User: The target is a type II toxin-antitoxin system YafQ family toxin from Pseudomonas, possibly a single domain of it.

Target sequence: MAIYRFSANNSDWCYVGDPYLTLTFVWEYLTLLKIQDTPQFIADFKAQLAAGEDPAPFIEVIQCLEKQLPLPIQHCDNPLAGTGRWCCRISHDWWMIYKADPVAGTITLEQTGSNQYLFE

Starting nanobody, numbered sequentially along the chain: QVQLVESGGGLVQAGDSLTLSCAASGRILSSDLMGWFRQHPGKEREFVASILWSGLLIYYADSVKGRFTISRDDVKNMVYLQMNSLKPEDTAVYYCAAQERYKDPSDPSRYEYWGQGTQVTVSS

A model of the two together, with the target as the first chain:
């Protein structure tokens, strides 16, 4: 069963389904997703570290994604145009674009950076 | 549920190089942190190096920066510690360790899984 995420009218809305039911059901049938990076993501990620960003929230996000667990609400997971593409917040002005393909069993990390960098 | 087995320790002379290997088995996640620690006789374990299993983050203790290199091979599920320019003060039992969720790369109390250790002895 897929984890439900949607935005009501802007990126500030994050919805995580019933956490008790979701955790119970998902954990019994969890399939780990393989995290894959891309050359673009690696360059972006290194730039965020060079800018002094703390990597701990990023690790929290990828742990949830590979276990198919709901992202905590502060990470504001939102669908993007394109099949299976998402944007989530790592920390204050640090976002990540990824593609989830649960059938193939993969999460592909596409880009990361500030809102301005990613969307302008 | 991670199982760790170290190998590659031995007796070498100062200035030599040595590569330690850690075979990891079980459910290894991209968010898992793999680390090397060492324990000198009569002392507590100290941090040497760590690598996020995804390979995106690497940390070194100041005492080994520039001499030691941590790496991983996700096909073989191996973590390596390449130790160059070895000094007698590097003599210790070296442990491979894993932290199921990133917390603190340098704090041994945060690591849940440990190998049995491999002895490295550097003679002058």
């Amino acid at each position: 069963m897929a984890i439900y995420r949607f935005s009501a009218n802007n990126s500030d809305w994050c919805y995580v389904g019933d956490p008790y039911l979701t955790l119970t059901f998902v954990w019994e049938y969890l399939t780990l997703l393989k995290i894959q990076d891309t050359p673009q993501f690696i360059a972006d990620f290194k730039a965020q570290l060079a800018a002094g960003e703390d990597p701990a929230p990023f690790i929290e996000v990828i742990q949830c994604l590979e276990k198919q667990l709901p992202l905590p609400i502060q990470h504001c997971d939102n669908p993007l145009a394109g099949t299976g593409r998402w944007c989530c917040r790592i920390s204050h002005d640090w976002w990540m674009i990824y593609k989830a393909d649960p059938v193939a069993g993969t999460i592909t990390l596409e880009q990361t950076g500030s809102n301005q960098y990613l969307f302008e | 549920q991670v199982q760790l087995v170290e190998s590659g320790g031995g007796l070498v002379q100062a200035g030599d190089s040595l590569t330690l290997s850690c075979a990891a088995s079980g459910r290894i996640l991209s968010s898992d942190l793999m680390g090397w620690f060492r324990q000198h006789p009569g002392k507590e374990r100290e941090f040497v190096a760590s690598i996020l299993w995804s390979g995106l983050l690497i940390y070194y203790a100041d005492s080994v920066k520039g001499r030691f290199t941590i790496s991983r091979d996700d096909v073989k599920n191996m973590v390596y510690l390449q130790m160059n320019s070895l000094k007698p003060e590097d003599t210790a039992v070296y442990y491979c360790a894993a932290q199921e969720r990133y917390k603190d790369p340098s704090d041994p109390s945060r690591y849940e899984y440990w190998g049995q250790g491999t002895q490295v002895t550097v003679s002058s």

Model: All structures and binding effects discussed here are computed, and none has been measured.

User: Is the nanobody mutant with W53->L and Y102->W predicted to bind worse than the starting sequence?

Model: No, it is predicted to bind better, and it becomes the parent sequence. In CDR2, W53 has no stable contact, whereas the smaller leucine rests against target I35. In CDR3, W102 keeps the tyrosine's contacts with target A56 and I59 and also reaches P55. Elsewhere, binder S30 gains a hydrogen bond to the backbone of target I35, binder L56 meets target F41, and binder E100 forms a salt bridge with target K67. Better hydrophobic fit is a plausible reason, though neither edit can be credited alone.

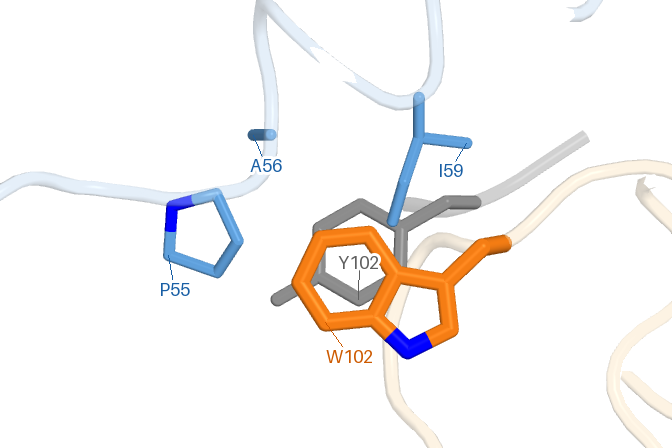
Y102->W beside target P55, A56 and I59, with the old side chain in gray, the new one in orange and target residues in blue. Here and below, any dashes link polar atoms that lie close in one sampled model; a bond that most other predictions lack is treated as absent in the text.

User: How do L52->Y and L56->Y change affinity for the target?

Model: They probably lower it sharply. In the parent sequence, these CDR2 leucines sit on hydrophobic surface, L52 against target I59 and L56 among target F41, I42, F45 and F58. The mutant has no reliable bound structure, so its contacts are unknown. The tyrosines may be too bulky to fit.

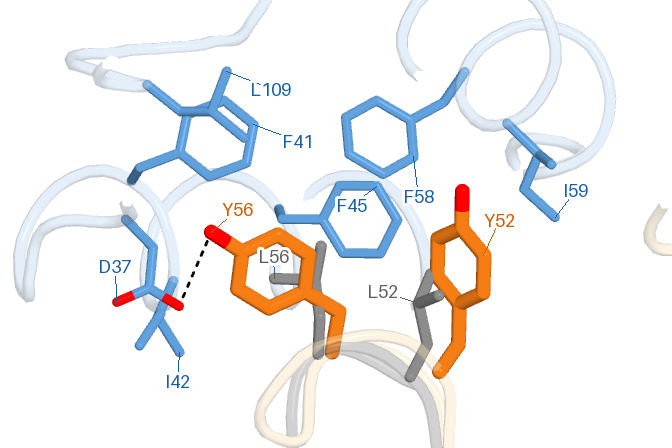
L56->Y and L52->Y with target F41, I42, F45, F58 and I59.

User: Before I put G55->A and L56->N on the order sheet, tell me: are they expected to hurt binding?

Model: Yes, predicted binding suffers badly, and the mutant cannot be placed on the target with confidence. Binder G55 only grazes target K46, but L56 occupies the phenylalanine-rich patch, where a polar asparagine would likely be a poor match. Alanine may also restrict a loop shape that glycine allows.

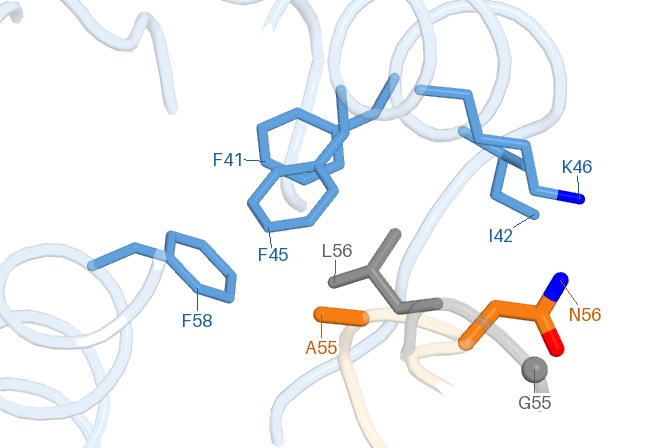
L56->N and G55->A with target F41, I42, F45, K46 and F58.

User: Are G55->Q and L57->V likely to strengthen binding?

Model: No, they probably weaken it. Binder Q55 does more than the glycine, touching target I42 and making a backbone hydrogen bond with target D37. However, binder L57 lies against target F45, L49 and P55, and the shorter valine holds none of these contacts. Binder S30 also loses its hydrogen bond to target I35, and binder E100 its salt bridge. The losses appear to outweigh the gains.

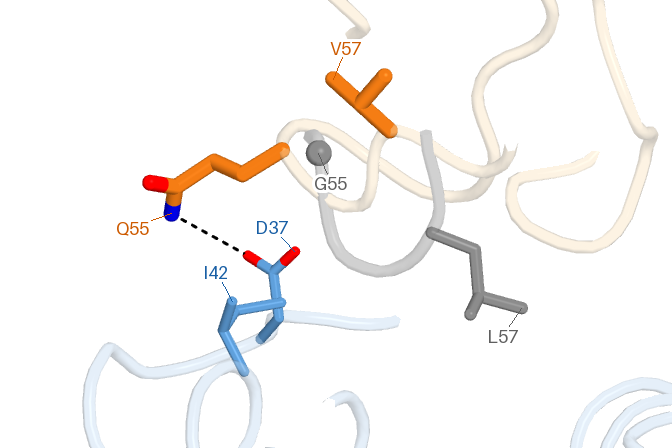
L57->V and G55->Q with target D37 and I42.

User: Is the mutant with L29->I, L57->T and W102->F predicted to bind worse than the parent sequence?

Model: Yes, far worse by prediction, with no dependable model of the complex. The edits disturb all the CDR loops: binder L29 touches target L32 and E66, L57 covers target F45, L49 and P55, and W102 covers target P55, A56 and I59. Threonine, like valine, may be too short at 57, but the other edits could contribute.

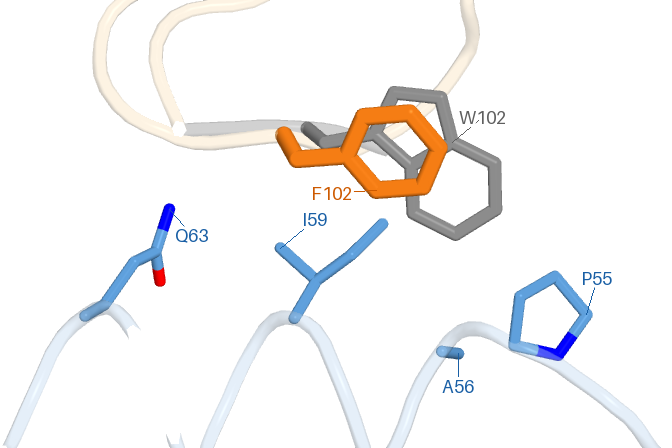
W102->F with target P55, A56, I59 and Q63.

User: How do L56->V and R110->D change affinity?

Model: They probably raise it, and this mutant becomes the parent sequence. Binder V56 keeps target F41 and F45 while giving up I42 and F58. Nearby, binder L53 now touches target D37 and binder S54 makes a backbone hydrogen bond with it, although the E100 salt bridge disappears. A compact hydrophobic residue may let CDR2 settle closer to target D37. Position 110 in CDR3 has no lasting contact as either residue, but its charge reversal could still matter.

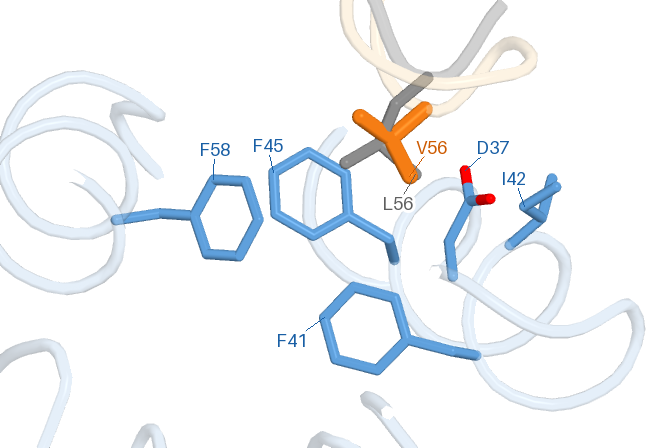
L56->V with target D37, F41, I42, F45 and F58.

User: Before I order D32->R with L52->V, is the pair expected to hurt binding?

Model: Yes, the predicted loss is large. Binder position 32 in CDR1 makes no steady contact before or after, and V52 still touches target I59 as the leucine does. Binder L53 loses its contact with target D37, but that hardly explains so large a drop.

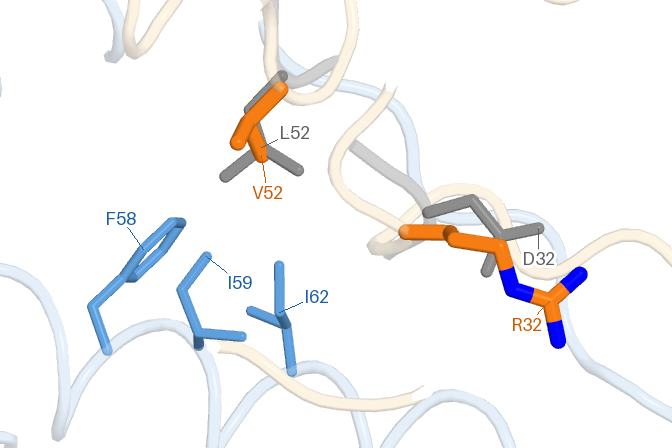
L52->V and D32->R with target F58, I59 and I62.

User: Are L29->Y and S30->G likely to strengthen binding?

Model: No, they probably weaken it. Binder Y29 keeps the leucine's contacts with target L32 and E66 and adds K67. Binder G30 retains a backbone hydrogen bond with target E66, but loses the serine's contact with target I35 and its hydrogen bond to that residue's backbone. The missing hydroxyl is a plausible cause, though the edits are not separated.

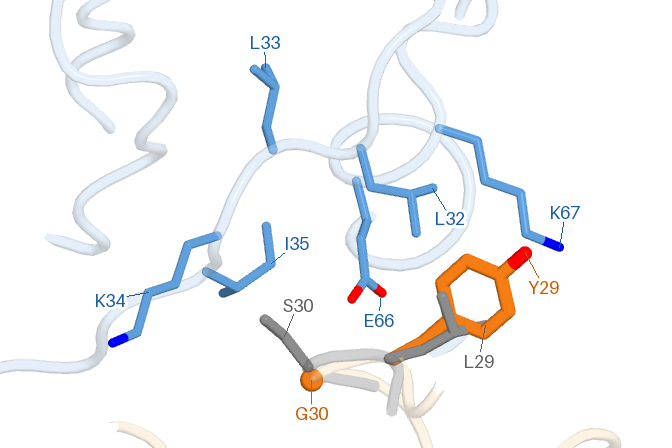
L29->Y and S30->G with target L32, K34, I35, E66 and K67.

User: Is the mutant with D32->R and R101->E predicted to bind worse than the parent sequence?

Model: No, their predicted binding is comparable, so the parent sequence stays. Binder R32 again makes no stable contact. In CDR3, E101 hydrogen-bonds to target Q63, where the arginine has no steady partner. Meanwhile, binder E100 loses its backbone hydrogen bond with Q63 and binder L52 leaves target I59, so the changes may cancel.

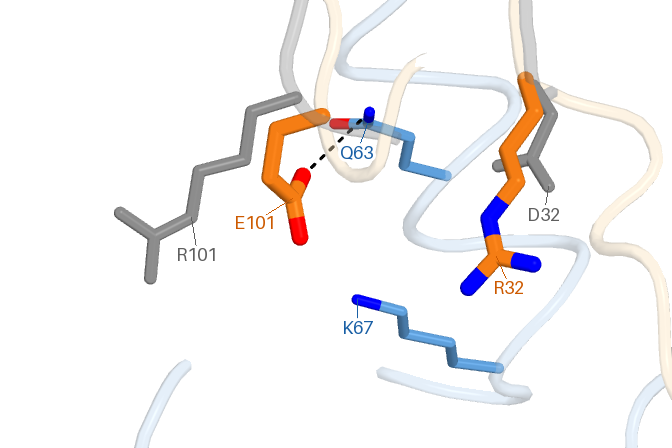
R101->E and D32->R with target Q63 and K67.

User: How do L29->I, L53->K and S54->G change affinity?

Model: They probably reduce it greatly, and no trustworthy binding mode emerges. In the parent sequence, binder L29 touches target L32 and E66, L53 leans on target I35 and D37, and S54 hydrogen-bonds to D37. Lysine might seem a good partner for that aspartate, but it would put charge beside hydrophobic I35, while glycine removes the serine's hydroxyl. Any of these edits could be responsible.

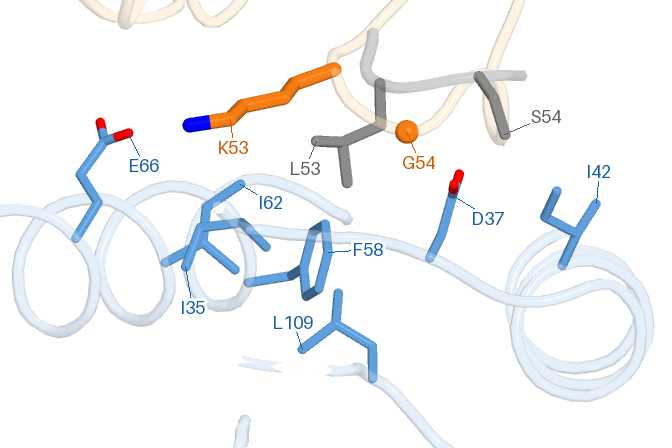
L53->K and S54->G with target I35, D37, I42, F58 and I62.

User: Before M34->F and L52->V go on the order sheet, are they expected to hurt binding?

Model: No, the prediction is essentially neutral, and the parent sequence is kept. Binder position 34 in CDR1 has no steady target contact as either residue. Binder V52 only brushes target I59, while binder L29 picks up target K67. L52->V is thus tolerated here, so its poor result alongside D32->R seems to depend on the combination.

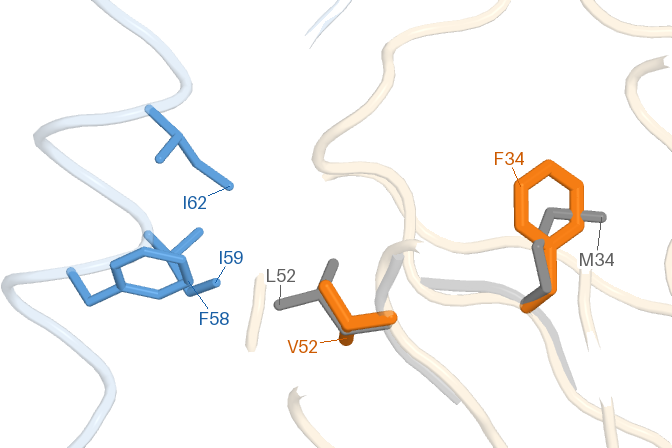
L52->V and M34->F with target F58, I59 and I62.

User: Are G55->I and Y59->N likely to strengthen binding?

Model: No, they probably weaken it severely, leaving the mutant's position on the target uncertain. Both original CDR2 residues make only glancing contacts, G55 with target D37, I42 and K46, and Y59 with target P55. Those contacts explain little. Every mutant so far that replaces G55 fares worse, suggesting that the loop needs glycine's flexibility, though each carries another edit.

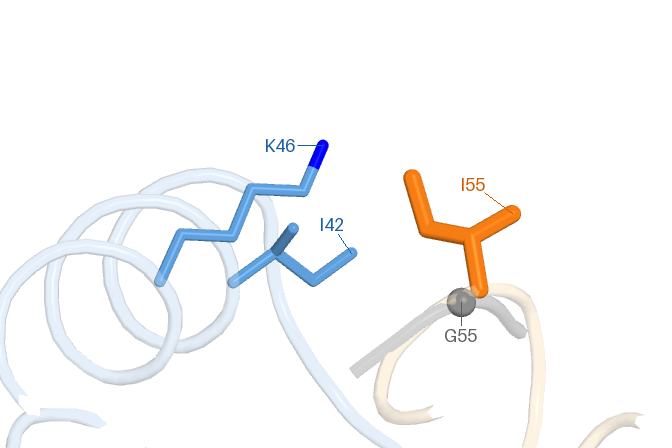
G55->I with target I42 and K46.

User: Is the mutant with S30->D and L53->G predicted to bind worse than the parent sequence?

Model: Yes, it is expected to be much worse, and it yields no credible complex. Binder S30 and L53 both touch target I35. Aspartate cannot donate the serine's hydrogen bond to the I35 backbone and would bring negative charge near target E66. Glycine at 53 would remove the hydrophobic contact with I35.

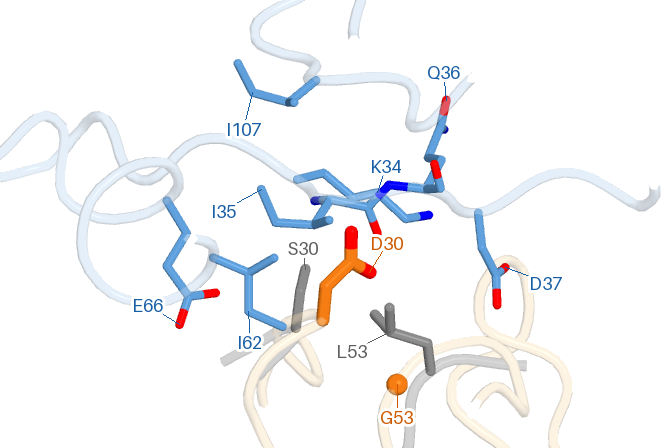
S30->D and L53->G with target K34, I35, D37, I62 and E66.

User: How do S30->G, S31->T and L52->A change affinity?

Model: They probably lower it steeply, and the bound arrangement is unresolved. Binder S30 links target I35 and E66, while S31 hydrogen-bonds to E66 and nestles against target I62 and Q63. Glycine removes a hydroxyl, and threonine's extra methyl may crowd its site. Alanine also shortens binder L52, which touches target I59, although valine shows that some trimming there can be tolerated.

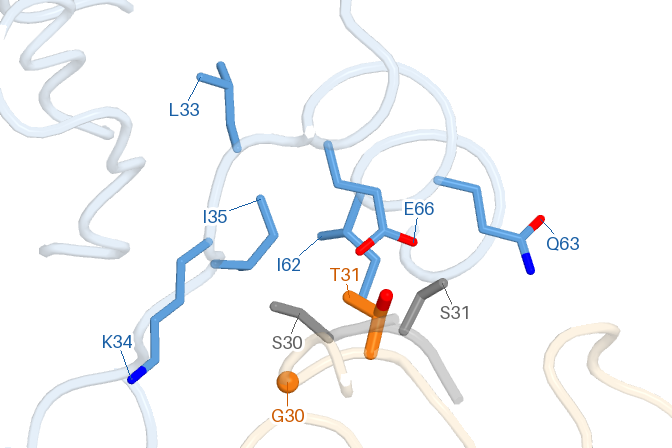
S31->T and S30->G with target K34, I35, I62, Q63 and E66.

User: Before I order D32->R, M34->F and R101->E together, are they expected to hurt binding?

Model: No, they are predicted to help, and this mutant becomes the parent sequence. None of these positions has a steady target contact before or after. Binder L29 gains target K67, while binder L52 loses target I59 and binder E100 loses its backbone hydrogen bond with target Q63. The contacts do not explain the gain. Since D32->R with R101->E is neutral, adding M34->F makes the difference in this background, perhaps by adjusting how the loops are supported.

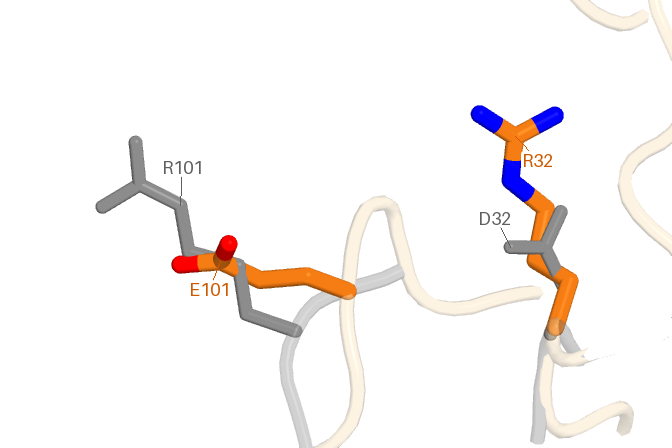
R101->E and D32->R, with no target residue close enough to be drawn.

User: Are S30->M and L53->H likely to strengthen binding?

Model: No, they probably weaken it considerably, with no convincing placement on the target. Methionine is larger than binder S30 and lacks the hydroxyl that bonds to the backbone of target I35. Histidine replaces binder L53, which rests on target I35 and D37, with a more polar ring. Both plausibly spoil the fit around I35.

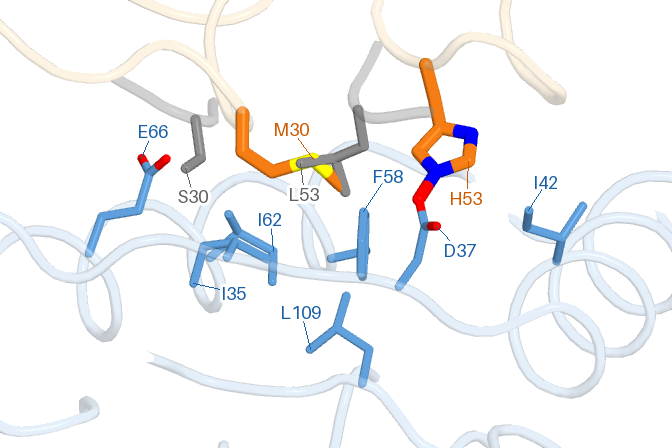
L53->H and S30->M with target I35, D37, I62 and E66.

User: Which design is best overall, and what does this target want from a binder?

Model: The best carries D32->R, M34->F, W53->L, L56->V, R101->E, Y102->W and R110->D. It is predicted to bind far better than the starting nanobody, with a confidently modelled interface.

Final sequence: QVQLVESGGGLVQAGDSLTLSCAASGRILSSRLFGWFRQHPGKEREFVASILLSGVLIYYADSVKGRFTISRDDVKNMVYLQMNSLKPEDTAVYYCAAQEEWKDPSDPSDYEYWGQGTQVTVSS

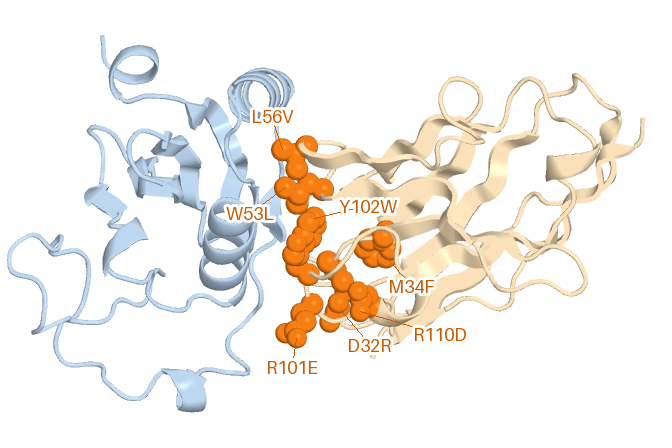
The whole final complex, with the target in pale blue, the binder in pale orange and side chains that differ from the start as orange spheres.

The predictions favor an interface carried mainly by CDR1 and CDR2. In CDR1, they favor small hydroxyl side chains: S30 bonds to the backbone of target I35, and both S30 and S31 bond to target E66. Beside them, binder R27 and L29 rest on target L32.

In CDR2, they favor aliphatic side chains of the right length: L53 on target I35, compact V56 on target F41 and F45, and longer L57 across target F45, L49 and P55. Binder S54 supplies hydrogen bonds to target D37, and G55 seems best left as glycine. In CDR3, W102 offers an aromatic surface to target I59. Binder R32, F34 and E101 are favored as a set, despite having no steady target contact.

Because the edits come in groups, the warnings for individual positions are inferences. The predictions disfavor replacing binder S30, putting glycine or polar residues at 53, adding a side chain at 55, using bulky or polar residues at 56, shortening 57, and pairing R32 with V52.